Target: signal recognition particle 9 kDa protein from Aphidinae.

Target sequence: MYLKTWKEFETASYNLLLKDPTRVRCTMKYCHSESTVQLKVTDDISCLQFKTSDIQNVKKIEVFYATIMKQITSNEL

Starting nanobody, numbered sequentially along the chain: QVQLQESGGGLVQAGGSLRLSCVASGRISSDRAAVWFRQAPGKERKFVAAIRRSRTIYAESVKGRFTISRDNAKNTVHLQMNSLKPEDTAVYYCHSMDSSPSDQYWGKGTQVTVSS

The two are predicted to dock like this:
Amino acid sequence: MYLKTWKEFETASYNLLLKDPTRVRCTMKYCHSESTVQLKVTDDISCLQFKTSDIQNVKKIEVFYATIMKQITSNEL
Amino acid sequence: QVQLQESGGGLVQAGGSLRLSCVASGRISSDRAAVWFRQAPGKERKFVAAIRRSRTIYAESVKGRFTISRDNAKNTVHLQMNSLKPEDTAVYYCHSMDSSPSDQYWGKGTQVTVSS
Repeated sequence: MYLKTWKEFETASYNLLLKDPTRVRCTMKYCHSESTVQLKVTDDISCLQFKTSDIQNVKKIEVFYATIMKQITSNEL
Repeated sequence: QVQLQESGGGLVQAGGSLRLSCVASGRISSDRAAVWFRQAPGKERKFVAAIRRSRTIYAESVKGRFTISRDNAKNTVHLQMNSLKPEDTAVYYCHSMDSSPSDQYWGKGTQVTVSS
């Protein structure tokens, strides 16, 4: 499911992570030909996606990805 | 109708502390995540901290200084803010949601101003 705004994607993603971090996977893809970044967060039940070509989103995407990956790796049990 | 109401904001000197509260009125699932966001003047709203049951997440910029907690008996979420810096100046918003995007609740915000 593609979310329309960063805020919706971010809050929905933290909600999935807080429910069960051991089920959450996060991927980030950069499409060089389109100059777009795509994020996907899933727990195999819900699939949250956000796509943007706006360079002003890059820094907050990087901060978000680091935060999410830290939580996922800390809860490997 | 569910309403979220933030309180505890104000003016404080750098290095000081504030404790924000978010109280929900109406019916809210006890298993919902609660999230604090902040928005500085002229900037986008940014994530601060989140809690669901005993699990917490913090933005790197506040980790070690802010503590989020929840009192389920009082239907209240708190944000303890220590070692405040001028860059923490913002309107702080409380948000609550479950897995459904249509089941979201937002507060009206409380102003925090940190002077040097």

Every structure and every effect on binding described here was computed, not measured.

## Trial 1: Ala33Ser and Tyr58Phe

Ala33Ser in CDR1 and Tyr58Phe in CDR2 were together predicted to boost binding over the starting design. Ala33 had rested against target Asn15, and the serine hydroxyl allowed a hydrogen bond to that residue. Binder position 58 stayed peripheral, grazing target Thr67 as tyrosine and target Gln71 as phenylalanine. New packing also appeared elsewhere, including binder Phe37 against target Glu10 and binder Ala50 against target Leu18. The trial did not separate the two mutations, and both were carried forward in the current lead.

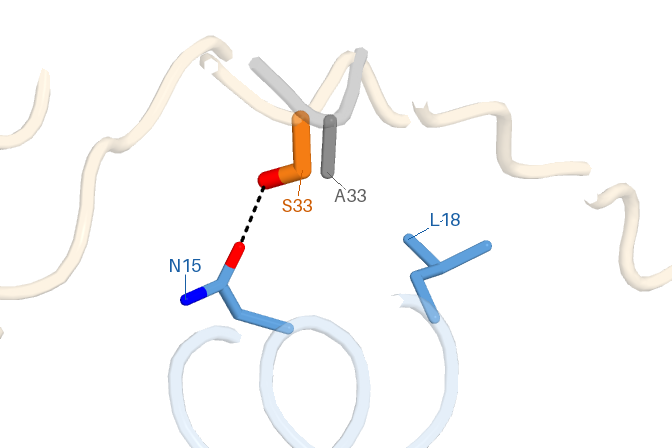
Ala33Ser with target Asn15 and Leu18, showing the old side chain in gray, the new one in orange and target residues in blue. These views use one predicted model apiece and draw its polar contacts as dashes; the text follows the consensus of the predictions, so the two can differ.

## Trial 2: Ile57Leu

Ile57Leu in CDR2 was predicted to be neutral. Isoleucine had contacted target Leu17, Leu18 and Gln71, while leucine kept Leu17 and Gln71 and exchanged Leu18 for Tyr14. Binder Ala50 also lost its contact with target Leu18. This largely hydrophobic patch seemed to accept either aliphatic side chain, as might be expected of two isomers. The current lead kept Ile57.

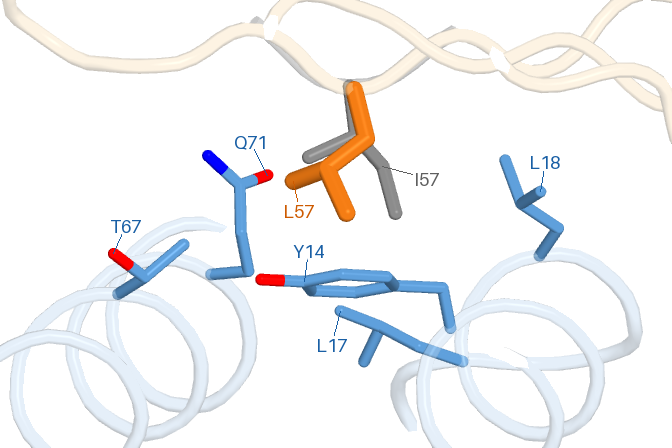
Ile57Leu with target Tyr14, Leu17, Leu18, Thr67 and Gln71.

## Trial 3: Arg52Asn and His95Asp

With Arg52Asn in CDR2 and His95Asp in CDR3, the nanobody was far more likely to bind, by the model. His95 had simply lain against target Thr11. Aspartate hydrogen-bonded to that threonine and also met target Lys7, packing against it and forming a salt bridge. At binder position 52, arginine had reached target Leu18 and Lys19, whereas the shorter asparagine touched only Leu18.

The pose shifted as well. Binder Glu44 gained contacts with target Lys59 and Val63, and binder Arg45 no longer held its positive charge close to target Lys7. Both mutations plausibly suited a surface bearing lysines, one by removing a positive charge and the other by adding a negative one, although their shares of the gain were unresolved. The double mutant became the current lead.

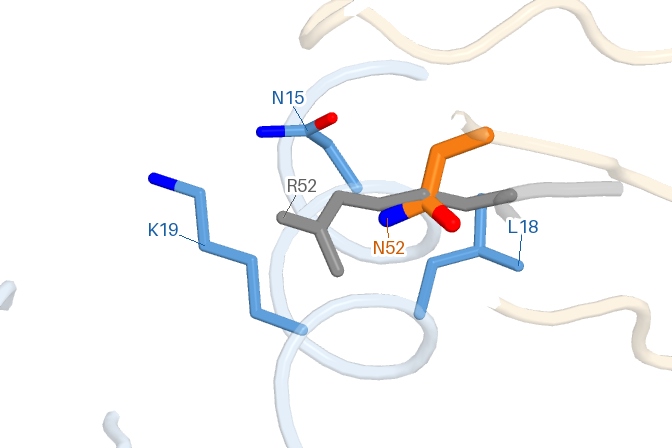
Arg52Asn with target Asn15, Leu18 and Lys19.

## Trial 4: Asp103Ser

The CDR3 mutation Asp103Ser left predicted binding about the same. Asp103 had hydrogen-bonded to the backbone of target Lys7, and serine made no lasting contact. That lysine also lost its salt bridge to binder Asp95 and its hydrogen bond to the backbone of binder Ser100. A new salt bridge between binder Arg45 and target Glu10 may have offset these losses. The mutation was not kept.

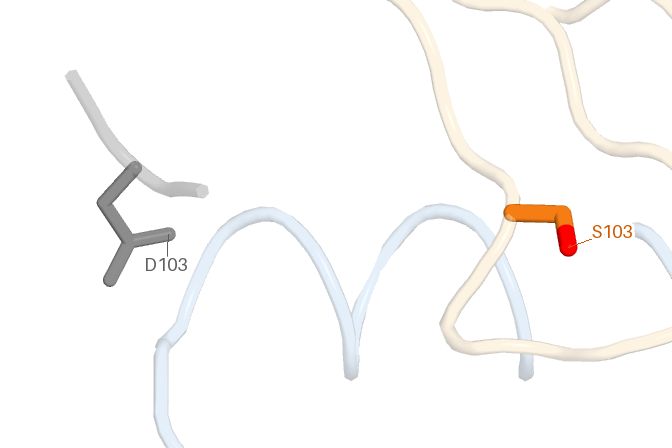
Asp103Ser, with the old binder laid onto the new pose and no target residue near enough to draw.

## Trial 5: Ile51Val

Ile51Val in CDR2 made the design neither more nor less likely to bind, by the model. Both side chains only brushed target Leu18, and the other contacts held. The carbon that was removed probably contributed little to the interface. The current lead was unchanged.

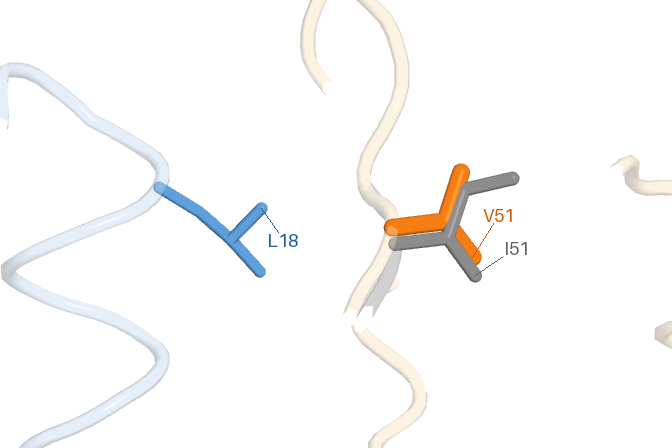
Ile51Val with target Leu18.

## Trial 6: Arg32Lys

The prediction for Arg32Lys in CDR1 was neutral. The mutation preserved the positive charge, and lysine, like arginine, had only marginal contact with target Asn15. Next door, binder Ser33 lost a hydrogen bond to that asparagine at no evident cost, which suggested that the bond was worth little. Arg32 stayed in the current lead.

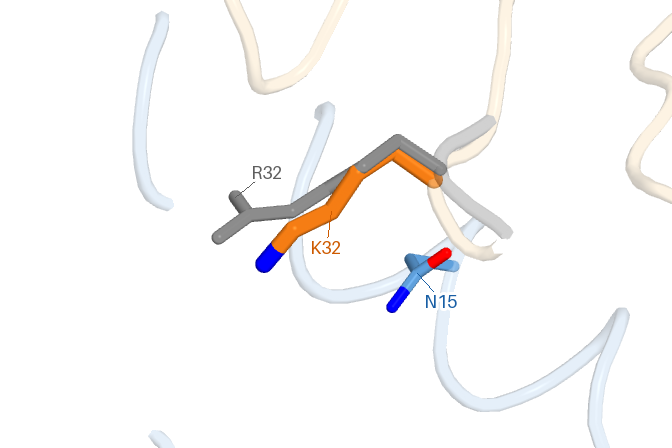
Arg32Lys with target Asn15.

## Trial 7: Asn52Tyr

Asn52Tyr in CDR2 was predicted to diminish binding sharply. Asparagine had touched only target Leu18, while tyrosine extended to target Lys19, as the original arginine had. The pose moved, binder Glu44 and Lys46 came off target Val63, and binder Asp95 stopped packing against target Lys7. The positive charge of binder Arg45 was again close to that lysine.

Because tyrosine is uncharged, its resemblance to arginine here pointed to size: a large residue at binder position 52 may push the nanobody into a poorer orientation. The current lead retained Asn52.

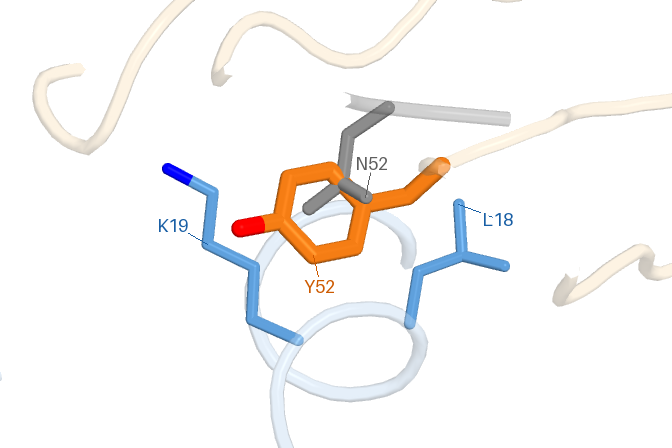
Asn52Tyr with target Leu18 and Lys19.

## Trial 8: Asp31Glu and Ile51Phe

Combining Asp31Glu in CDR1 with Ile51Phe in CDR2 was predicted to be deleterious. Asp31 had grazed target Asn15, and glutamate found no stable partner. Phenylalanine, like the isoleucine before it, hardly reached target Leu18. Elsewhere, binder Asp95 lost its packing against target Lys7. These small changes did not clearly explain the outcome, and neither mutation was carried forward.

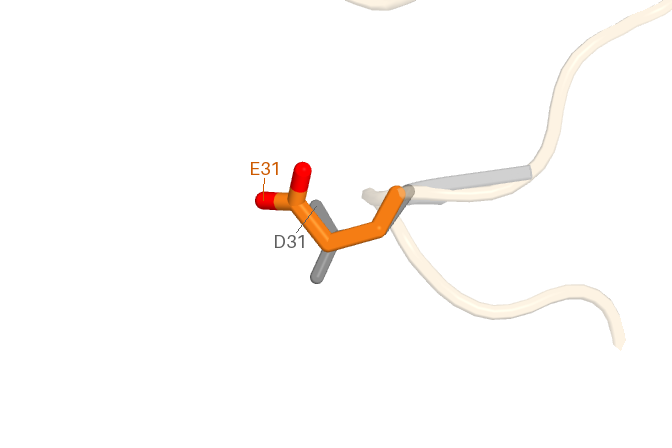
Asp31Glu, with no target residue close enough to be shown.

## Trial 9: Ile57Val and Ser96Asp

A variant carrying Ile57Val in CDR2 and Ser96Asp in CDR3 was less likely to bind, by the model. In the current lead, Ile57 lay against target Leu17 and Leu18, while the smaller valine kept Leu18, gave up Leu17 and touched Gln71. Ser96 had skimmed target Thr11, and aspartate made no consistent contact.

Both neighbors of binder position 96 were affected: Asp95 lost its hydrogen bond to target Thr11, and Met97 its contact with target Ala12. Reduced hydrophobic coverage or a disturbed CDR3 could have been responsible, despite some new contacts elsewhere. Both mutations were dropped.

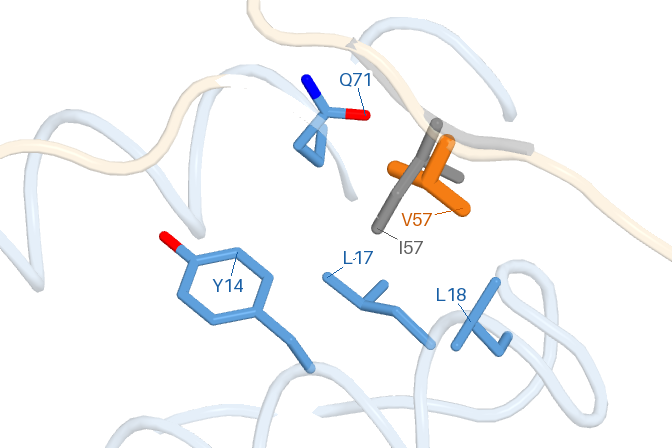
Ile57Val with target Tyr14, Leu17, Leu18 and Gln71.

## Trial 10: Ser33His and Asp103Ile

Ser33His in CDR1, paired with Asp103Ile in CDR3, was predicted to diminish binding. Histidine still hydrogen-bonded to target Asn15 and also reached target Leu18, but the backbone hydrogen bond from binder position 33 to Asn15 disappeared. Isoleucine's nonpolar side chain could not replace the bond from binder Asp103 to the backbone of target Lys7.

As in trial 4, that lysine lost its links to binder Asp95 and Ser100, and binder Arg45 paired with target Glu10. This time, however, the arginine also pressed close to the lysine. Either that repulsion or the bulkier histidine may have made the difference. The current lead stood.

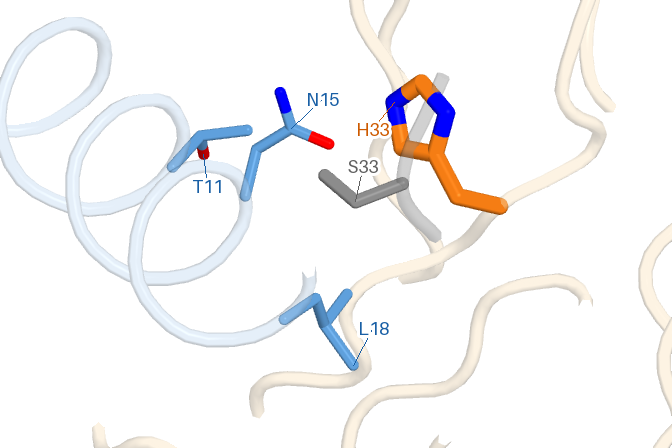
Ser33His with target Thr11, Asn15 and Leu18.

## Trial 11: Ser33Ala

Ser33Ala, which restored the starting residue in CDR1, was predicted to be beneficial. Alanine gave up the side-chain hydrogen bond to target Asn15 but kept the backbone hydrogen bond and the packing. A hydroxyl must shed water to enter an interface, and this one's bond may not have repaid that cost.

The result hinted that Tyr58Phe had supplied the gain in trial 1, although the pose had since shifted and that mutation was not tested alone. The Ala33 variant became the current lead.

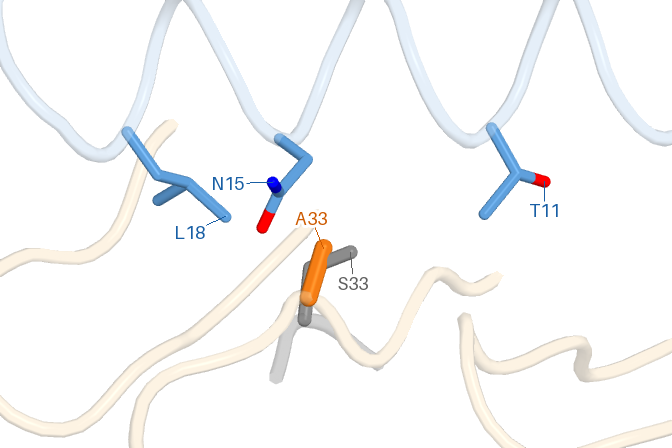
Ser33Ala with target Thr11, Asn15 and Leu18.

## Trial 12: Ile57Asn and Met97Tyr

Together, Ile57Asn in CDR2 and Met97Tyr in CDR3 were predicted to be strongly deleterious. Asparagine hydrogen-bonded to target Gln71 but abandoned target Leu17 and Leu18, which isoleucine had covered. Tyrosine contacted target Thr11, Ala12 and Asn15, as methionine had.

Binder Arg55 also came away from target Pro21, and binder Ser100 and Asp103 lost their hydrogen bonds to target Lys7. A polar amide is a poor partner for leucines, which made it a plausible contributor, but this trial alone could not apportion the loss. Neither mutation was kept.

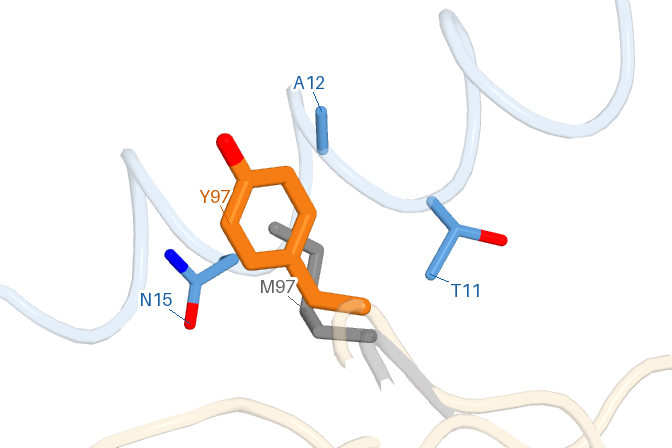
Met97Tyr with target Thr11, Ala12 and Asn15.

## Trial 13: Ile51Val and Met97Tyr

By the model, Ile51Val with Met97Tyr left the nanobody less likely to bind than the current lead. Binder position 51 remained at the fringe of target Leu18. Tyrosine kept methionine's contacts with target Thr11 and Ala12 but not Asn15, and the backbone of binder Ser100 lost its bond to target Lys7. Since Ile51Val had been neutral in trial 5, the tyrosine was the likelier cause. The pair was discarded.

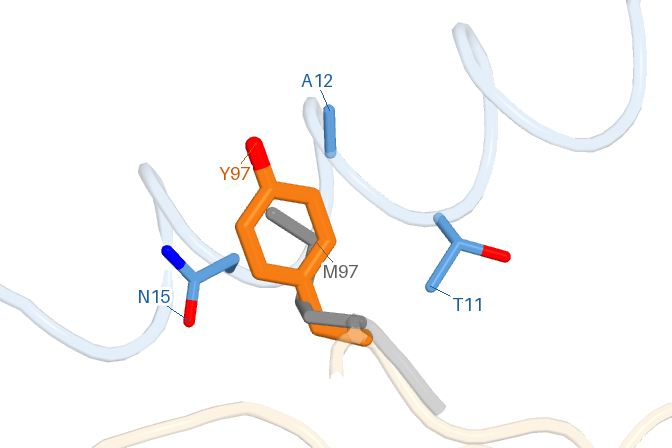
Met97Tyr beside target Thr11, Ala12 and Asn15.

## Trial 14: Met97Tyr and Ser99Asp

The CDR3 mutations Met97Tyr and Ser99Asp were jointly predicted to diminish binding. Tyrosine retained all of methionine's partners, while aspartate lost serine's slight contact with target Lys7. Backbone hydrogen bonds disappeared from binder Ala33 to target Asn15, from binder Ser100 to target Lys7, and from binder Pro101 to target Thr5. The added negative charge produced no salt bridge, suggesting that an acidic group needed precise placement to engage the lysine. The current lead did not change.

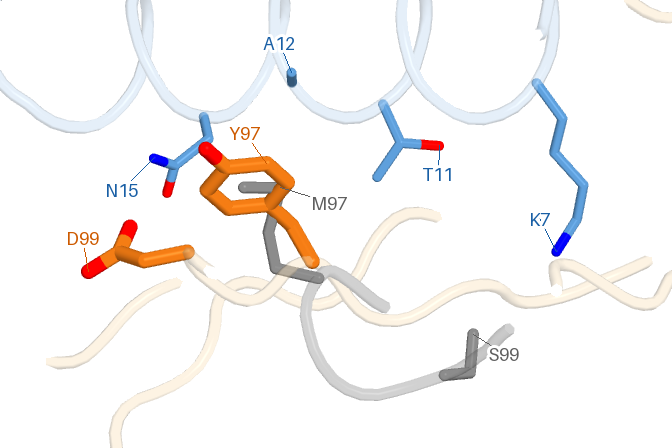
Met97Tyr and Ser99Asp with target Lys7, Thr11, Ala12 and Asn15.

## Trial 15: Met97Tyr

On its own, Met97Tyr was predicted to be deleterious. The ring touched target Thr11 and Ala12 but missed Asn15. As in every Tyr97 variant, binder Ser100 lost its backbone bond to target Lys7. Flexible methionine probably fitted along the target helix in a way that a rigid ring could not without disturbing CDR3.

This mutation could therefore account for the declines in trials 13 and 14, and the larger drop in trial 12 implied an added cost from Ile57Asn. Met97 was retained.

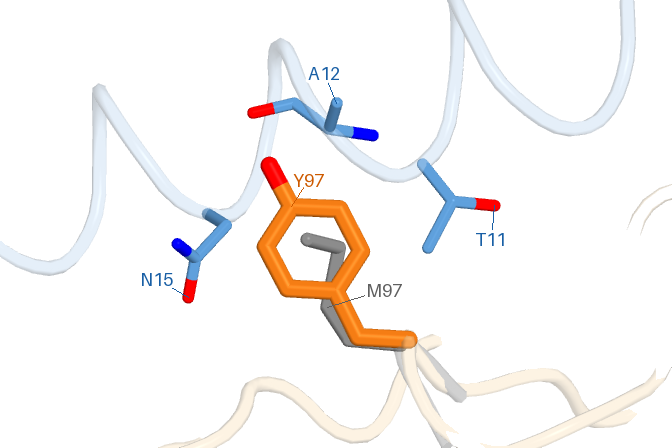
Met97Tyr shown with target Thr11, Ala12 and Asn15.

## Trial 16: Asp95Phe

Asp95Phe in CDR3 made the design far less likely to bind, by the model. Aspartate had sat against target Lys7 and Thr11, forming a salt bridge with the first and a hydrogen bond with the second. The mutant could not be placed reliably on the target, so its contacts were unknown. Phenylalanine's side chain can form neither interaction, and its bulk may also have crowded this polar site. The current lead kept Asp95.

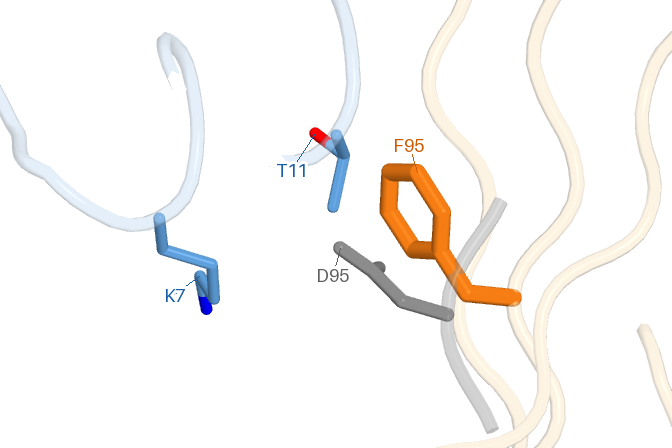
Asp95Phe with target Lys7 and Thr11.

## The resulting design

The best design was the lead from trial 11, which differed from the start by Arg52Asn, Tyr58Phe and His95Asp. It was predicted to be far more likely to bind than the starting nanobody, and its interface was modelled with confidence.

Final sequence: QVQLQESGGGLVQAGGSLRLSCVASGRISSDRAAVWFRQAPGKERKFVAAINRSRTIFAESVKGRFTISRDNAKNTVHLQMNSLKPEDTAVYYCDSMDSSPSDQYWGKGTQVTVSS

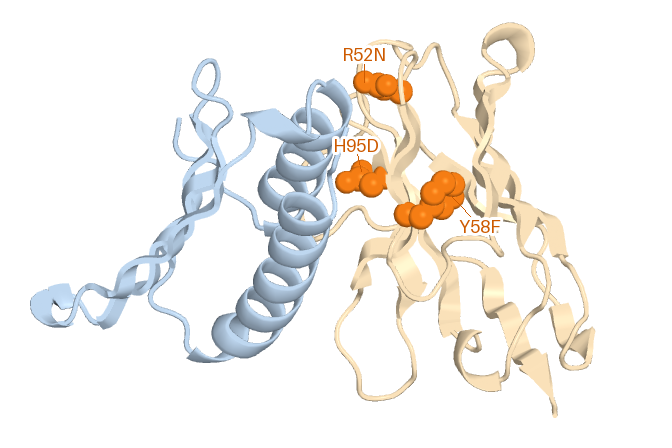
The whole final complex, with the target in pale blue, the binder in pale orange and side chains that differ from the start as orange spheres.

## What the predictions favored

Around target Lys7 and Thr11, the predictions favored a small acidic residue at binder position 95, supported by CDR3 hydrogen bonds to the lysine. Further along the same target helix, they preferred flexible methionine at binder position 97 and small alanine at position 33, both against target Asn15.

The target's Leu17 and Leu18 patch was best served by isoleucine or leucine at binder position 57 and compact asparagine at position 52. Binder Phe58 made a backbone hydrogen bond to target Gln71, though its own benefit was only inferred. Binder framework residues Phe37, Glu44, Lys46, Phe47 and Trp106 added packing but were never varied. Conservative mutations at the peripheral binder positions 32 and 51 made little difference.

The changes to avoid, by the model, were aromatic rings at binder positions 52, 95 and 97, and probably a polar residue at 57 or anything that brought binder Arg45 close to target Lys7. An extra side-chain hydrogen bond was not reliably a gain, and the predictions appeared to favor side chains that preserved the pose and the backbone hydrogen bonds around them.